# Antibody variants against the cortexillin-1 CH domain

The binder, an antibody Fv, covers a mostly helical surface on the calponin-homology (CH) domain of Dictyostelium discoideum cortexillin-1. The two ends of the domain meet here, forming a patch of aromatic and aliphatic side chains bordered by basic ones.

Target sequence: IVQEKAFTAWVNSVLDKRGEKISDVGKDLSDGVKLIFFLELISSKKFNKKYDFEPKARINMIQNVALALKFLDEELKIKVQGIGSEDFVDNNKKMILGFLWTLYRKYR

Starting design: VH: QITLKESGPTLVKPTQTLTLTCTFSGFSLSELLIMVSWIRQPPGKALEWLASIDPNDEKDYNPSLKSRLTVTKDTSKNQVVLTMTNMDPVDTATYYCARAVMILIDYWGQGTLVTVSS VL: DIQMTQSPSSLSTSVGDRVTITCRASQDINSKLAWYQQKPGKAPKLLIYDATNLQSGVASRFSGSGSGTDFTFTISSLQPEDVATYFCQQYKSYPFTFGQGTKLEIK

Predicted structure:
């Protein structure tokens, strides 16, 4: 079983409900937009903070992911250690997969 | 080549504690997203999941047996250990360890028969 | 707990025949069902996961179908090496549970 493909398939099974799709979990969550969609869908809770829907600059991507991680911590009460916004923006696949494993255990 | 091997006693007396060790080859327990599960099969009956341990040392136990089970991991030895207390003849079974990726078991050990008898 | 009811418990048929084995879950498990093959004295081997996906290295004569509660495992043309016990497993929710198994034999 190839872990990256399996997690991509899981994320897509969730995002499909919103008409969204990714190709690679290691790369396609980097701007925070689909990460926010994913977190709303698996939790069934609204994301009420404003974010950049089409970020162009690195700083705006980092801000989106930071809002997503804050939502996870504060609204969903899920603690994920060792990962920061830069890990998503910089496509740190190992950290992103570890993050998704924590969510998979919770929401599977 | 991925292999899992169960080791431990094959005969246990009632009330004793069973300790089984699973030793892994062809992969490391420190690899991302590897979970290890213990499953047993009494003669002529269905397989029964017992316990699992994940990469973060989080453990899950079958609720019907939770008070009797402990699972631990020693990454440096590439081993996982199952302990089951207060053994009874109904616990006679073949015990398997198994590797899972995203909860799906993809490799099993050959199993070891444990007989509980006075 | 989710009960898995597998049928038949045994089956004896001829080389070349189509084989069908079913599993029914007591609750909706979506597609979180695996099929395993176990030959005597050997470790179980994963054949099908997520109800329909063929595991790498597994012959194409094996297939799986179904979702929700009713699942089917099929061997399109039985070969001599397919003599084994086959069982299903749900991995939707804890505790994970297994079908009783189907012993497959050749006449």
């Amino acid at each position: 079983i190839v872990q990256e493909k399996a997690f991509t398939a899981w994320v897509n099974s969730v995002l499909d409900k919103r008409g969204e799709k990714i190709s690679d979990v290691g790369k396609d969550l980097s701007d925070g937009v689909k990460l926010i969609f994913f977190l709303e869908l698996i939790s069934s809770k609204k994301f009420n903070k404003k974010y950049d829907f089409e970020p162009k600059a690195r700083i705006n991507m980092i801000q989106n992911v930071a809002l997503a991680l804050k939502f996870l911590d504060e609204e969903l009460k899920i603690k994920v250690q060792g990962i920061g916004s830069e890990d998503f923006v910089d496509n740190n696949k190992k950290m992103i997969l570890g993050f998704l494993w924590t969510l998979y255990r919770k929401y599977r | 080549q991925i292999t899992l091997k169960e080791s431990g006693p094959t005969l246990v007396k009632p009330t004793q504690t069973l300790t089984l060790t699973c030793t892994f080859s062809g992969f490391s327990l420190s690899e991302l997203l590897i979970m290890v599960s213990w499953i047993r099969q009494p003669p002529g009956k269905a397989l029964e999941w017992l316990a699992s341990i994940d990469p973060n040392d989080e453990k899950d136990y079958n609720p019907s047996l939770k008070s009797r089970l402990t699972v631990t991991k020693d990454t440096s030895k590439n081993q996982v250990v199952l302990t089951m207390t207060n053994m009874d003849p109904v616990d006679t079974a073949t015990y398997y360890c198994a590797r899972a990726v995203m909860i799906l078991i993809d490799y099993w050990g050959q199993g070891t028969l444990v007989t509980v008898s006075s | 707990d989710i009960q898995m009811t597998q049928s038949p418990s045994s089956l004896s048929t001829s080389v070349g025949d189509r084989v069908t084995i079913t599993c029914r879950a007591s609750q909706d498990i979506n597609s979180k069902l695996a099929w395993y093959q176990q030959k005597p004295g050997k470790a179980p081997k994963l054949l099908i996961y997520d109800a329909t996906n063929l595991q790498s290295g597994v012959a194409s004569r094996f297939s799986g179908s179904g979702s929700g509660t009713d699942f089917t495992f099929t061997i399109s043309s039985l070969q001599p090496e397919d003599v084994a016990t086959y069982f299903c497993q749900q991995y939707k929710s804890y505790p994970f549970t297994f079908g009783q198994g189907t012993k497959l034999e050749i006449k």

Numbering is sequential along each chain. At the start, heavy-chain M102 lies against target A6, F7 and Y104. Heavy-chain M35, D54, P55 and I103 surround target W101, while heavy-chain D54, E58 and D60 form salt bridges with target R105.

All structures and outcomes are computed rather than measured, so changes in binding reflect how a prediction rates each variant's interface.

## 1. Heavy-chain L32I

Heavy-chain L32I makes a better predicted binder and becomes the running best. The CDR-H1 leucine only grazes target Q3, and the isoleucine has no stable contact, but neighbouring heavy-chain L33 now reaches target G98. Branching closer to the backbone may adjust the loop, which would make the benefit indirect.

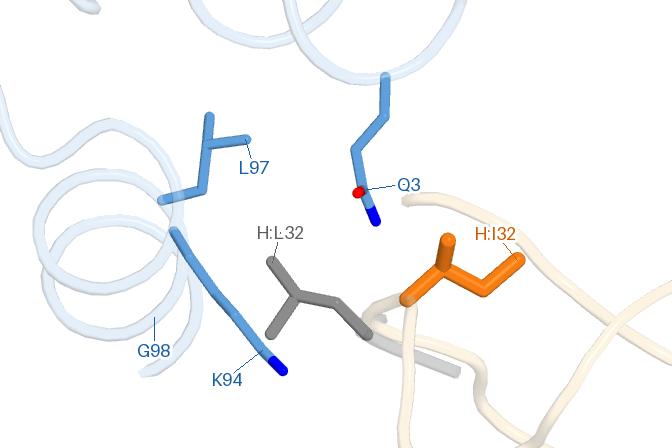
Heavy-chain L32I, with the old side chain in gray, the new one in orange, and target Q3, K94, L97 and G98 in blue. Only one of the repeated predictions is pictured each time, with dashes for its possible hydrogen bonds; the text counts only contacts that most of the models share.

## 2. Heavy-chain S30T

With heavy-chain S30T, the modelled interface deteriorates sharply. The CDR-H1 serine hydrogen-bonds through its backbone to target K94, whereas the threonine design cannot be placed reliably on the target. The added methyl group may disturb the loop shape behind that bond, and serine stays.

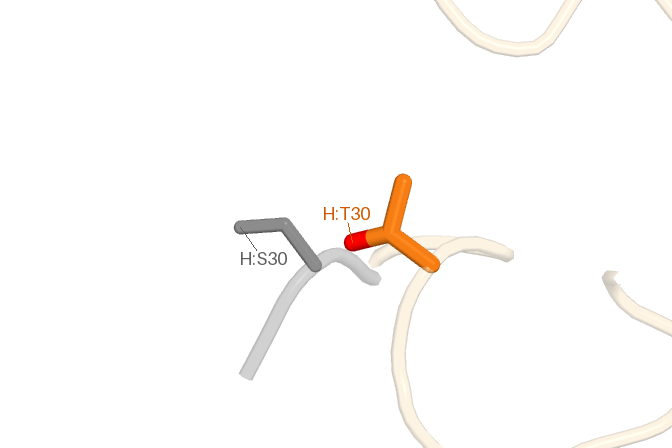
Heavy-chain S30T, with no target residue near enough to draw.

## 3. Heavy-chain V101T + light-chain K32L

Heavy-chain V101T + light-chain K32L is a far poorer predicted binder and is dropped. In the running best, the CDR-H3 valine rests against target Q3 and the CDR-L1 lysine brushes target Y104. The pair adds a hydroxyl at a packing position and removes a charge, but no dependable complex emerges, and neither mutation can be singled out.

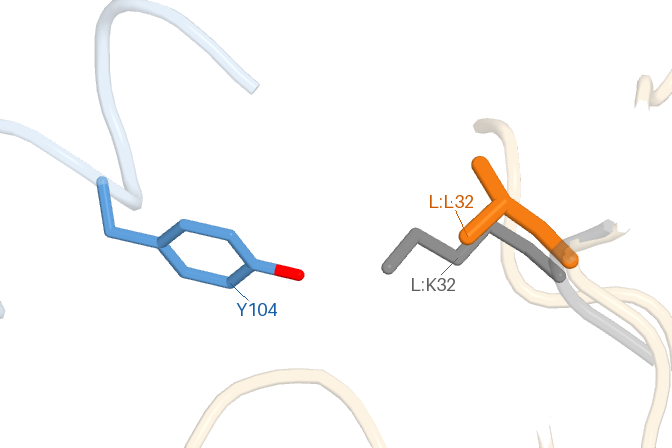
Light-chain K32L beside target Y104, with the variant laid onto the earlier pose.

## 4. Light-chain S31K

Light-chain S31K leaves predicted binding essentially unchanged and is not kept. Neither side chain at this CDR-L1 position holds a contact with the target, which may explain the tolerance. Heavy-chain L33 loses touch with target G98 at no evident cost, so that contact alone is a doubtful explanation for design 1.

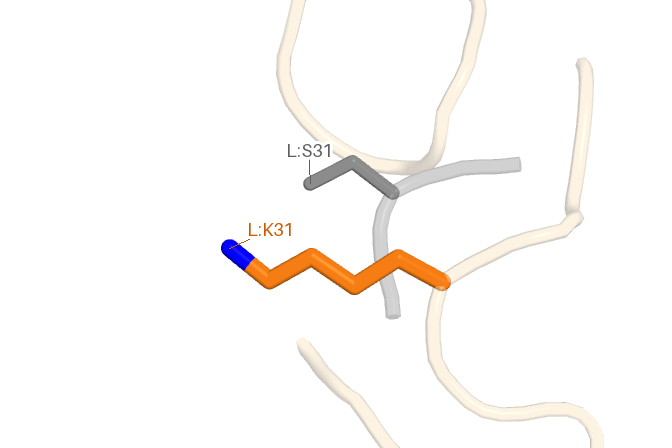
Light-chain S31K, with no target residue within drawing range.

## 5. Heavy-chain N56T + V101L

The modelled interface deteriorates badly with heavy-chain N56T + V101L, and both are discarded. The CDR-H2 asparagine skims target W101 and T102, and the valine meets target Q3. The variant's placement is uncertain. A larger leucine could crowd the interface, or threonine could alter its loop, but this design does not separate the two.

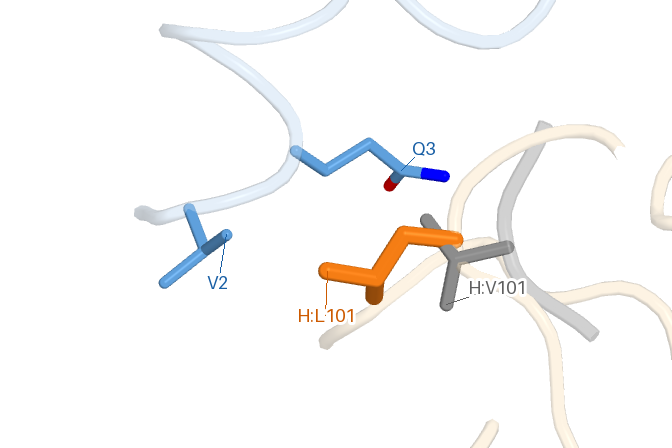
Heavy-chain V101L with target V2 and Q3.

## 6. Heavy-chain L33I + light-chain Y94L

Heavy-chain L33I + light-chain Y94L improves the modelled interface, and both join heavy-chain L32I in the running best. The new CDR-H1 isoleucine keeps the backbone hydrogen bond to target Q3 and the contacts with L97 and G98, and it also reaches target W101, whose broad ring suits an aliphatic partner. Heavy-chain N56 gains a hydrogen bond to target T102.

In CDR-L3, the tyrosine's glancing contact with target R105 disappears, and leucine makes no lasting one. The contacts point toward the heavy-chain mutation, but neither is tested alone.

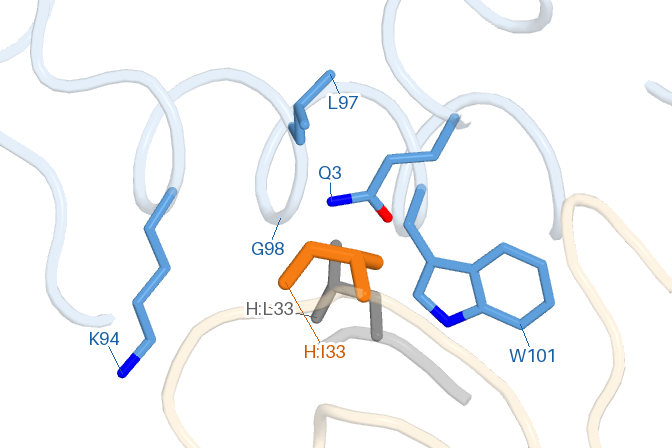
Heavy-chain L33I among target Q3, K94, L97, G98 and W101.

## 7. Heavy-chain M102L

Heavy-chain M102L yields a much poorer predicted binder. In the running best, this CDR-H3 methionine lies among target A6, F7, W10 and Y104; with leucine, no convincing binding mode appears. Both are hydrophobic, so the aromatic cluster probably needs methionine's slender, flexible shape. Methionine is retained.

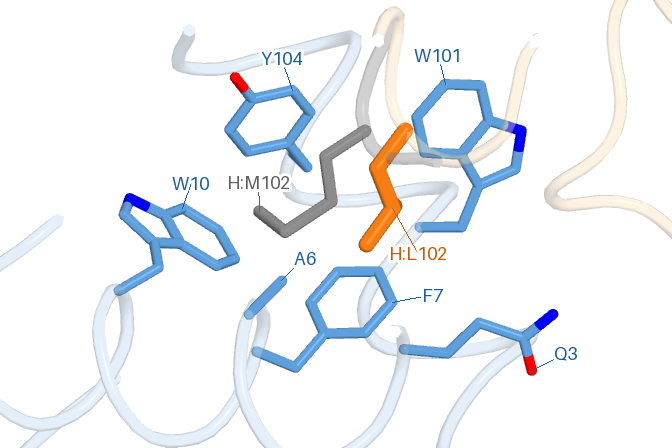
Heavy-chain M102L with target Q3, A6, F7, W10, W101 and Y104.

## 8. Heavy-chain D106V

Under heavy-chain D106V the modelled interface deteriorates, so the running best stands. The CDR-H3 aspartate sits against target I1 and hydrogen-bonds to its backbone. Valine cannot make that side-chain bond and retains only a faint contact.

Heavy-chain I32, N56 and L104 also lose their respective interactions with target Q3, T102 and I1. New ones apparently fail to compensate: heavy-chain V101 meets target V2, the heavy-chain M102 backbone bonds to target Q3, and light-chain Q55 bonds to the target I1 backbone.

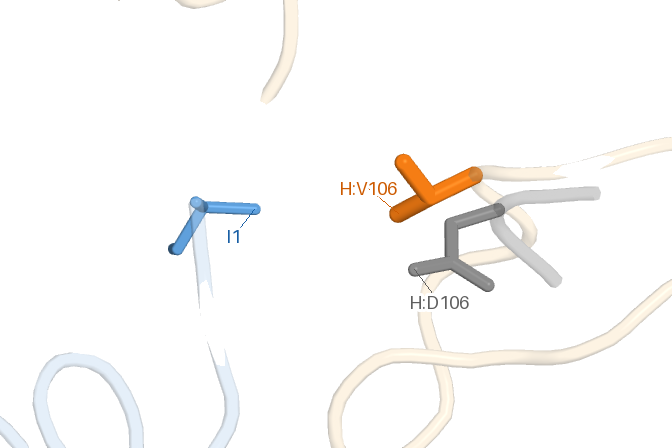
Heavy-chain D106V beside target I1.

## 9. Heavy-chain I32L

Heavy-chain I32L, a return to the starting residue, is a comparable predicted binder. Both isomers now lean on target Q3, and heavy-chain M35 picks up a contact with target W101. The advantage seen in design 1 thus seems to depend on the surrounding sequence. The running best keeps isoleucine.

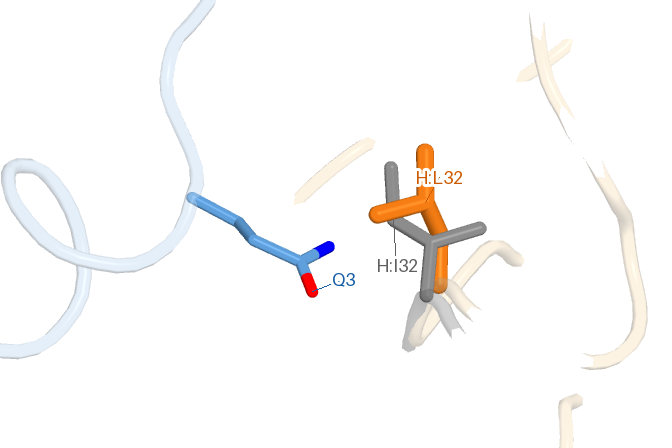
Heavy-chain I32L beside target Q3.

## 10. Heavy-chain D106I

Heavy-chain D106I gives a far poorer predicted binder and is set aside. Isoleucine cannot reproduce aspartate's hydrogen bond to the target I1 backbone, and the complex is too uncertain to read. Together with design 8, this suggests that a branched hydrophobe is a poor substitute for the polar group here.

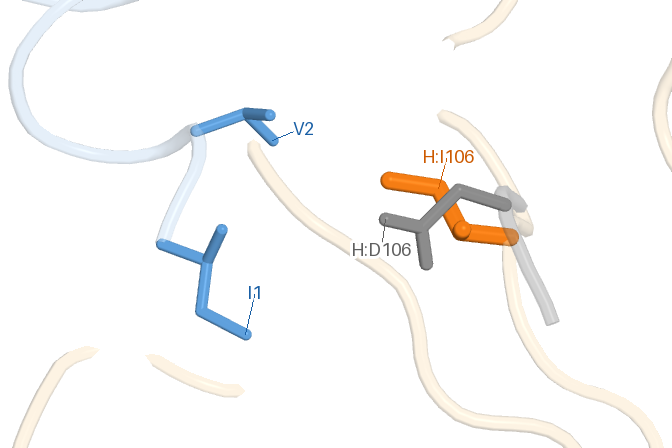
Heavy-chain D106I with target I1 and V2.

## 11. Heavy-chain D54F + light-chain K32F

With heavy-chain D54F + light-chain K32F, the modelled interface deteriorates severely, and neither is kept. The CDR-H2 aspartate contacts and hydrogen-bonds to target W101 while pairing with target R105; the lysine only grazes target Y104. The variant has no trustworthy placement. Losing the carboxylate is a plausible cause, though the light-chain mutation may contribute.

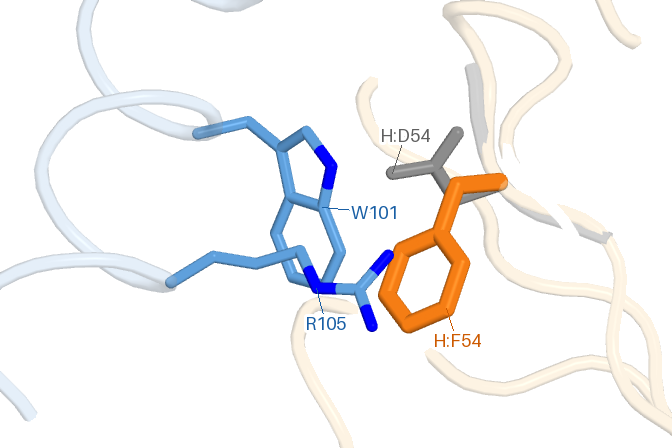
Heavy-chain D54F with target W101 and R105, the variant laid onto the earlier pose.

## 12. Heavy-chain S30M + I33V

Heavy-chain S30M + I33V is a much poorer predicted binder and goes no further. Methionine loses the backbone bond to target K94. Valine touches target Q3, F7 and W101, but gives up L97, G98 and the backbone bond to Q3.

The binder shifts: heavy-chain E31 meets target Q3, and heavy-chain I32 trades its packing there for a backbone bond and a contact with target W101. Heavy-chain D54 loses its hold on that tryptophan. Either mutation could be displacing CDR-H1.

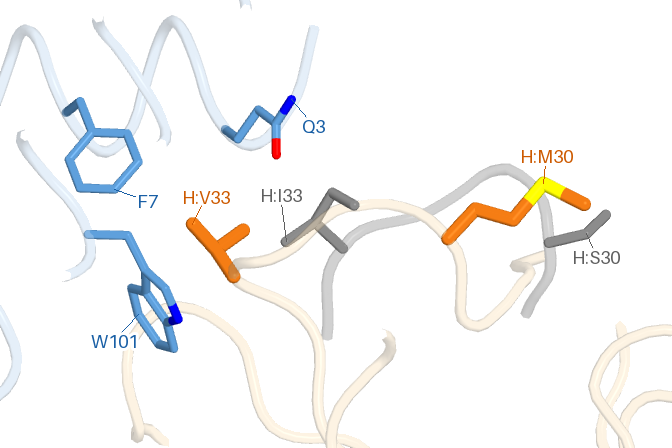
Heavy-chain S30M + I33V with target Q3, F7 and W101, the old binder laid onto the new pose.

## 13. Heavy-chain P55F + M102R

The modelled interface deteriorates steeply with heavy-chain P55F + M102R, leaving the running best in place. The CDR-H2 proline rests on target W101 and the methionine occupies the aromatic cluster; the variant finds no credible pose. Burying arginine's charge is probably costly, and replacing a rigid proline may also reshape its loop.

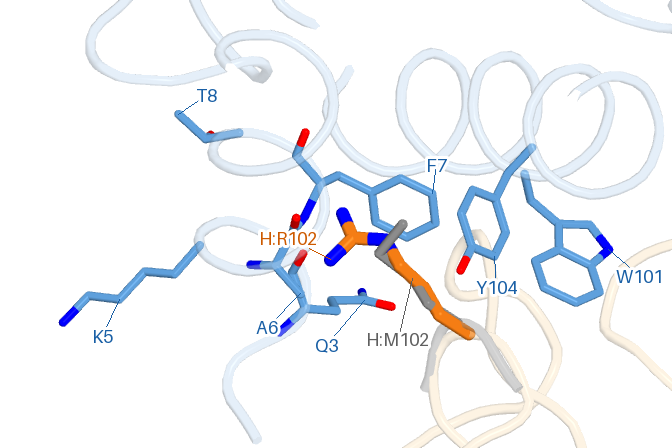
Heavy-chain M102R near target A6, F7, W101 and Y104, the variant laid onto the earlier pose.

## 14. Heavy-chain I32S + D54W

Heavy-chain I32S + D54W produces a far poorer predicted binder, which is not carried forward. Its contacts cannot be assigned reliably. Serine offers less surface to target Q3 than isoleucine, and bulky tryptophan cannot replace aspartate's salt bridge to target R105. As in design 11, the lost acid is a suspect, but its effect is not isolated.

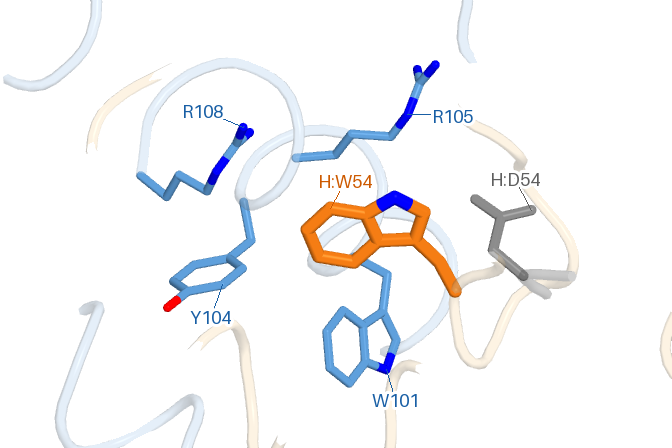
Heavy-chain D54W with target W101, Y104, R105 and R108.

## 15. Heavy-chain S30Q

With heavy-chain S30Q the modelled interface deteriorates greatly, and serine again stays. The backbone bond to target K94 vanishes and the binder shifts. Heavy-chain E31 and I32 rearrange their contacts as in design 12, while heavy-chain I33 loses target L97 and its bond to Q3. Every replacement tried here is larger than serine, suggesting that the loop needs a small residue.

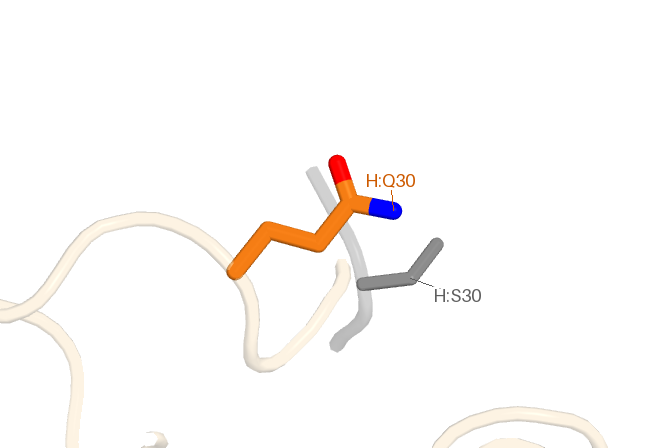
Heavy-chain S30Q, the old binder laid onto the new pose, with no target residue close enough to show.

## 16. Light-chain K92R

The modelled interface holds steady with light-chain K92R, which is not adopted. Lysine and arginine at this CDR-L3 position both hydrogen-bond to target R108 through their backbone, probably explaining why the exchange matters little.

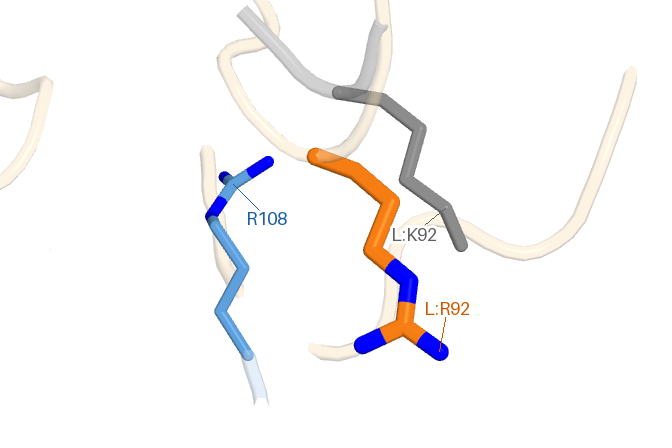
Light-chain K92R beside target R108.

## The overall best design

Design 6 ranks highest, carrying heavy-chain L32I + L33I + light-chain Y94L. It is a far better predicted binder than the start, although its interface is modelled with only moderate confidence.

Final design: VH: QITLKESGPTLVKPTQTLTLTCTFSGFSLSEIIIMVSWIRQPPGKALEWLASIDPNDEKDYNPSLKSRLTVTKDTSKNQVVLTMTNMDPVDTATYYCARAVMILIDYWGQGTLVTVSS VL: DIQMTQSPSSLSTSVGDRVTITCRASQDINSKLAWYQQKPGKAPKLLIYDATNLQSGVASRFSGSGSGTDFTFTISSLQPEDVATYFCQQYKSLPFTFGQGTKLEIK

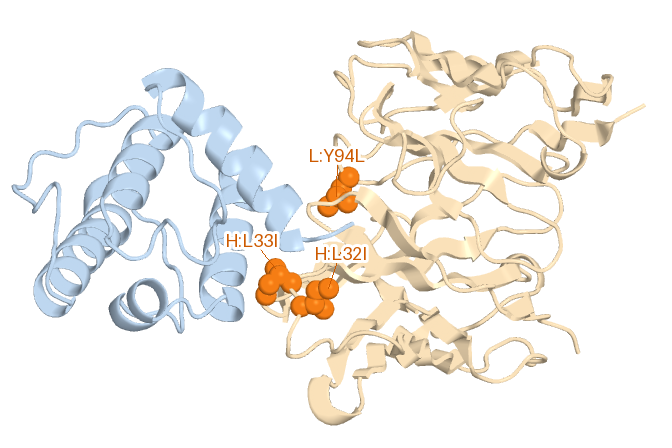
The final complex, with the target pale blue, the binder pale orange, and side chains that differ from the start as orange spheres.

## What this target wants from a binder

The predictions favor an interface carried by the heavy-chain loops, with the light chain adding backbone bonds to target R108. Heavy-chain M102 supplies a flexible, unbranched hydrophobe for target A6, F7, W10 and Y104, while heavy-chain I33, P55 and I103 give target W101 compact nonpolar partners.

Around this core, the favored design sets heavy-chain D54, E58 and D60 against target R105, heavy-chain N56 at target T102, and heavy-chain D106 at the target I1 backbone. Heavy-chain position 30 does best as serine, while position 32 accepts leucine or isoleucine in the final background.

The predictions argue against enlarging heavy-chain S30, branching heavy-chain M102, or making heavy-chain D106 hydrophobic. Aromatics at heavy-chain 54 or 55 and replacements of heavy-chain V101 also look unfavorable, though that evidence comes only from paired mutations.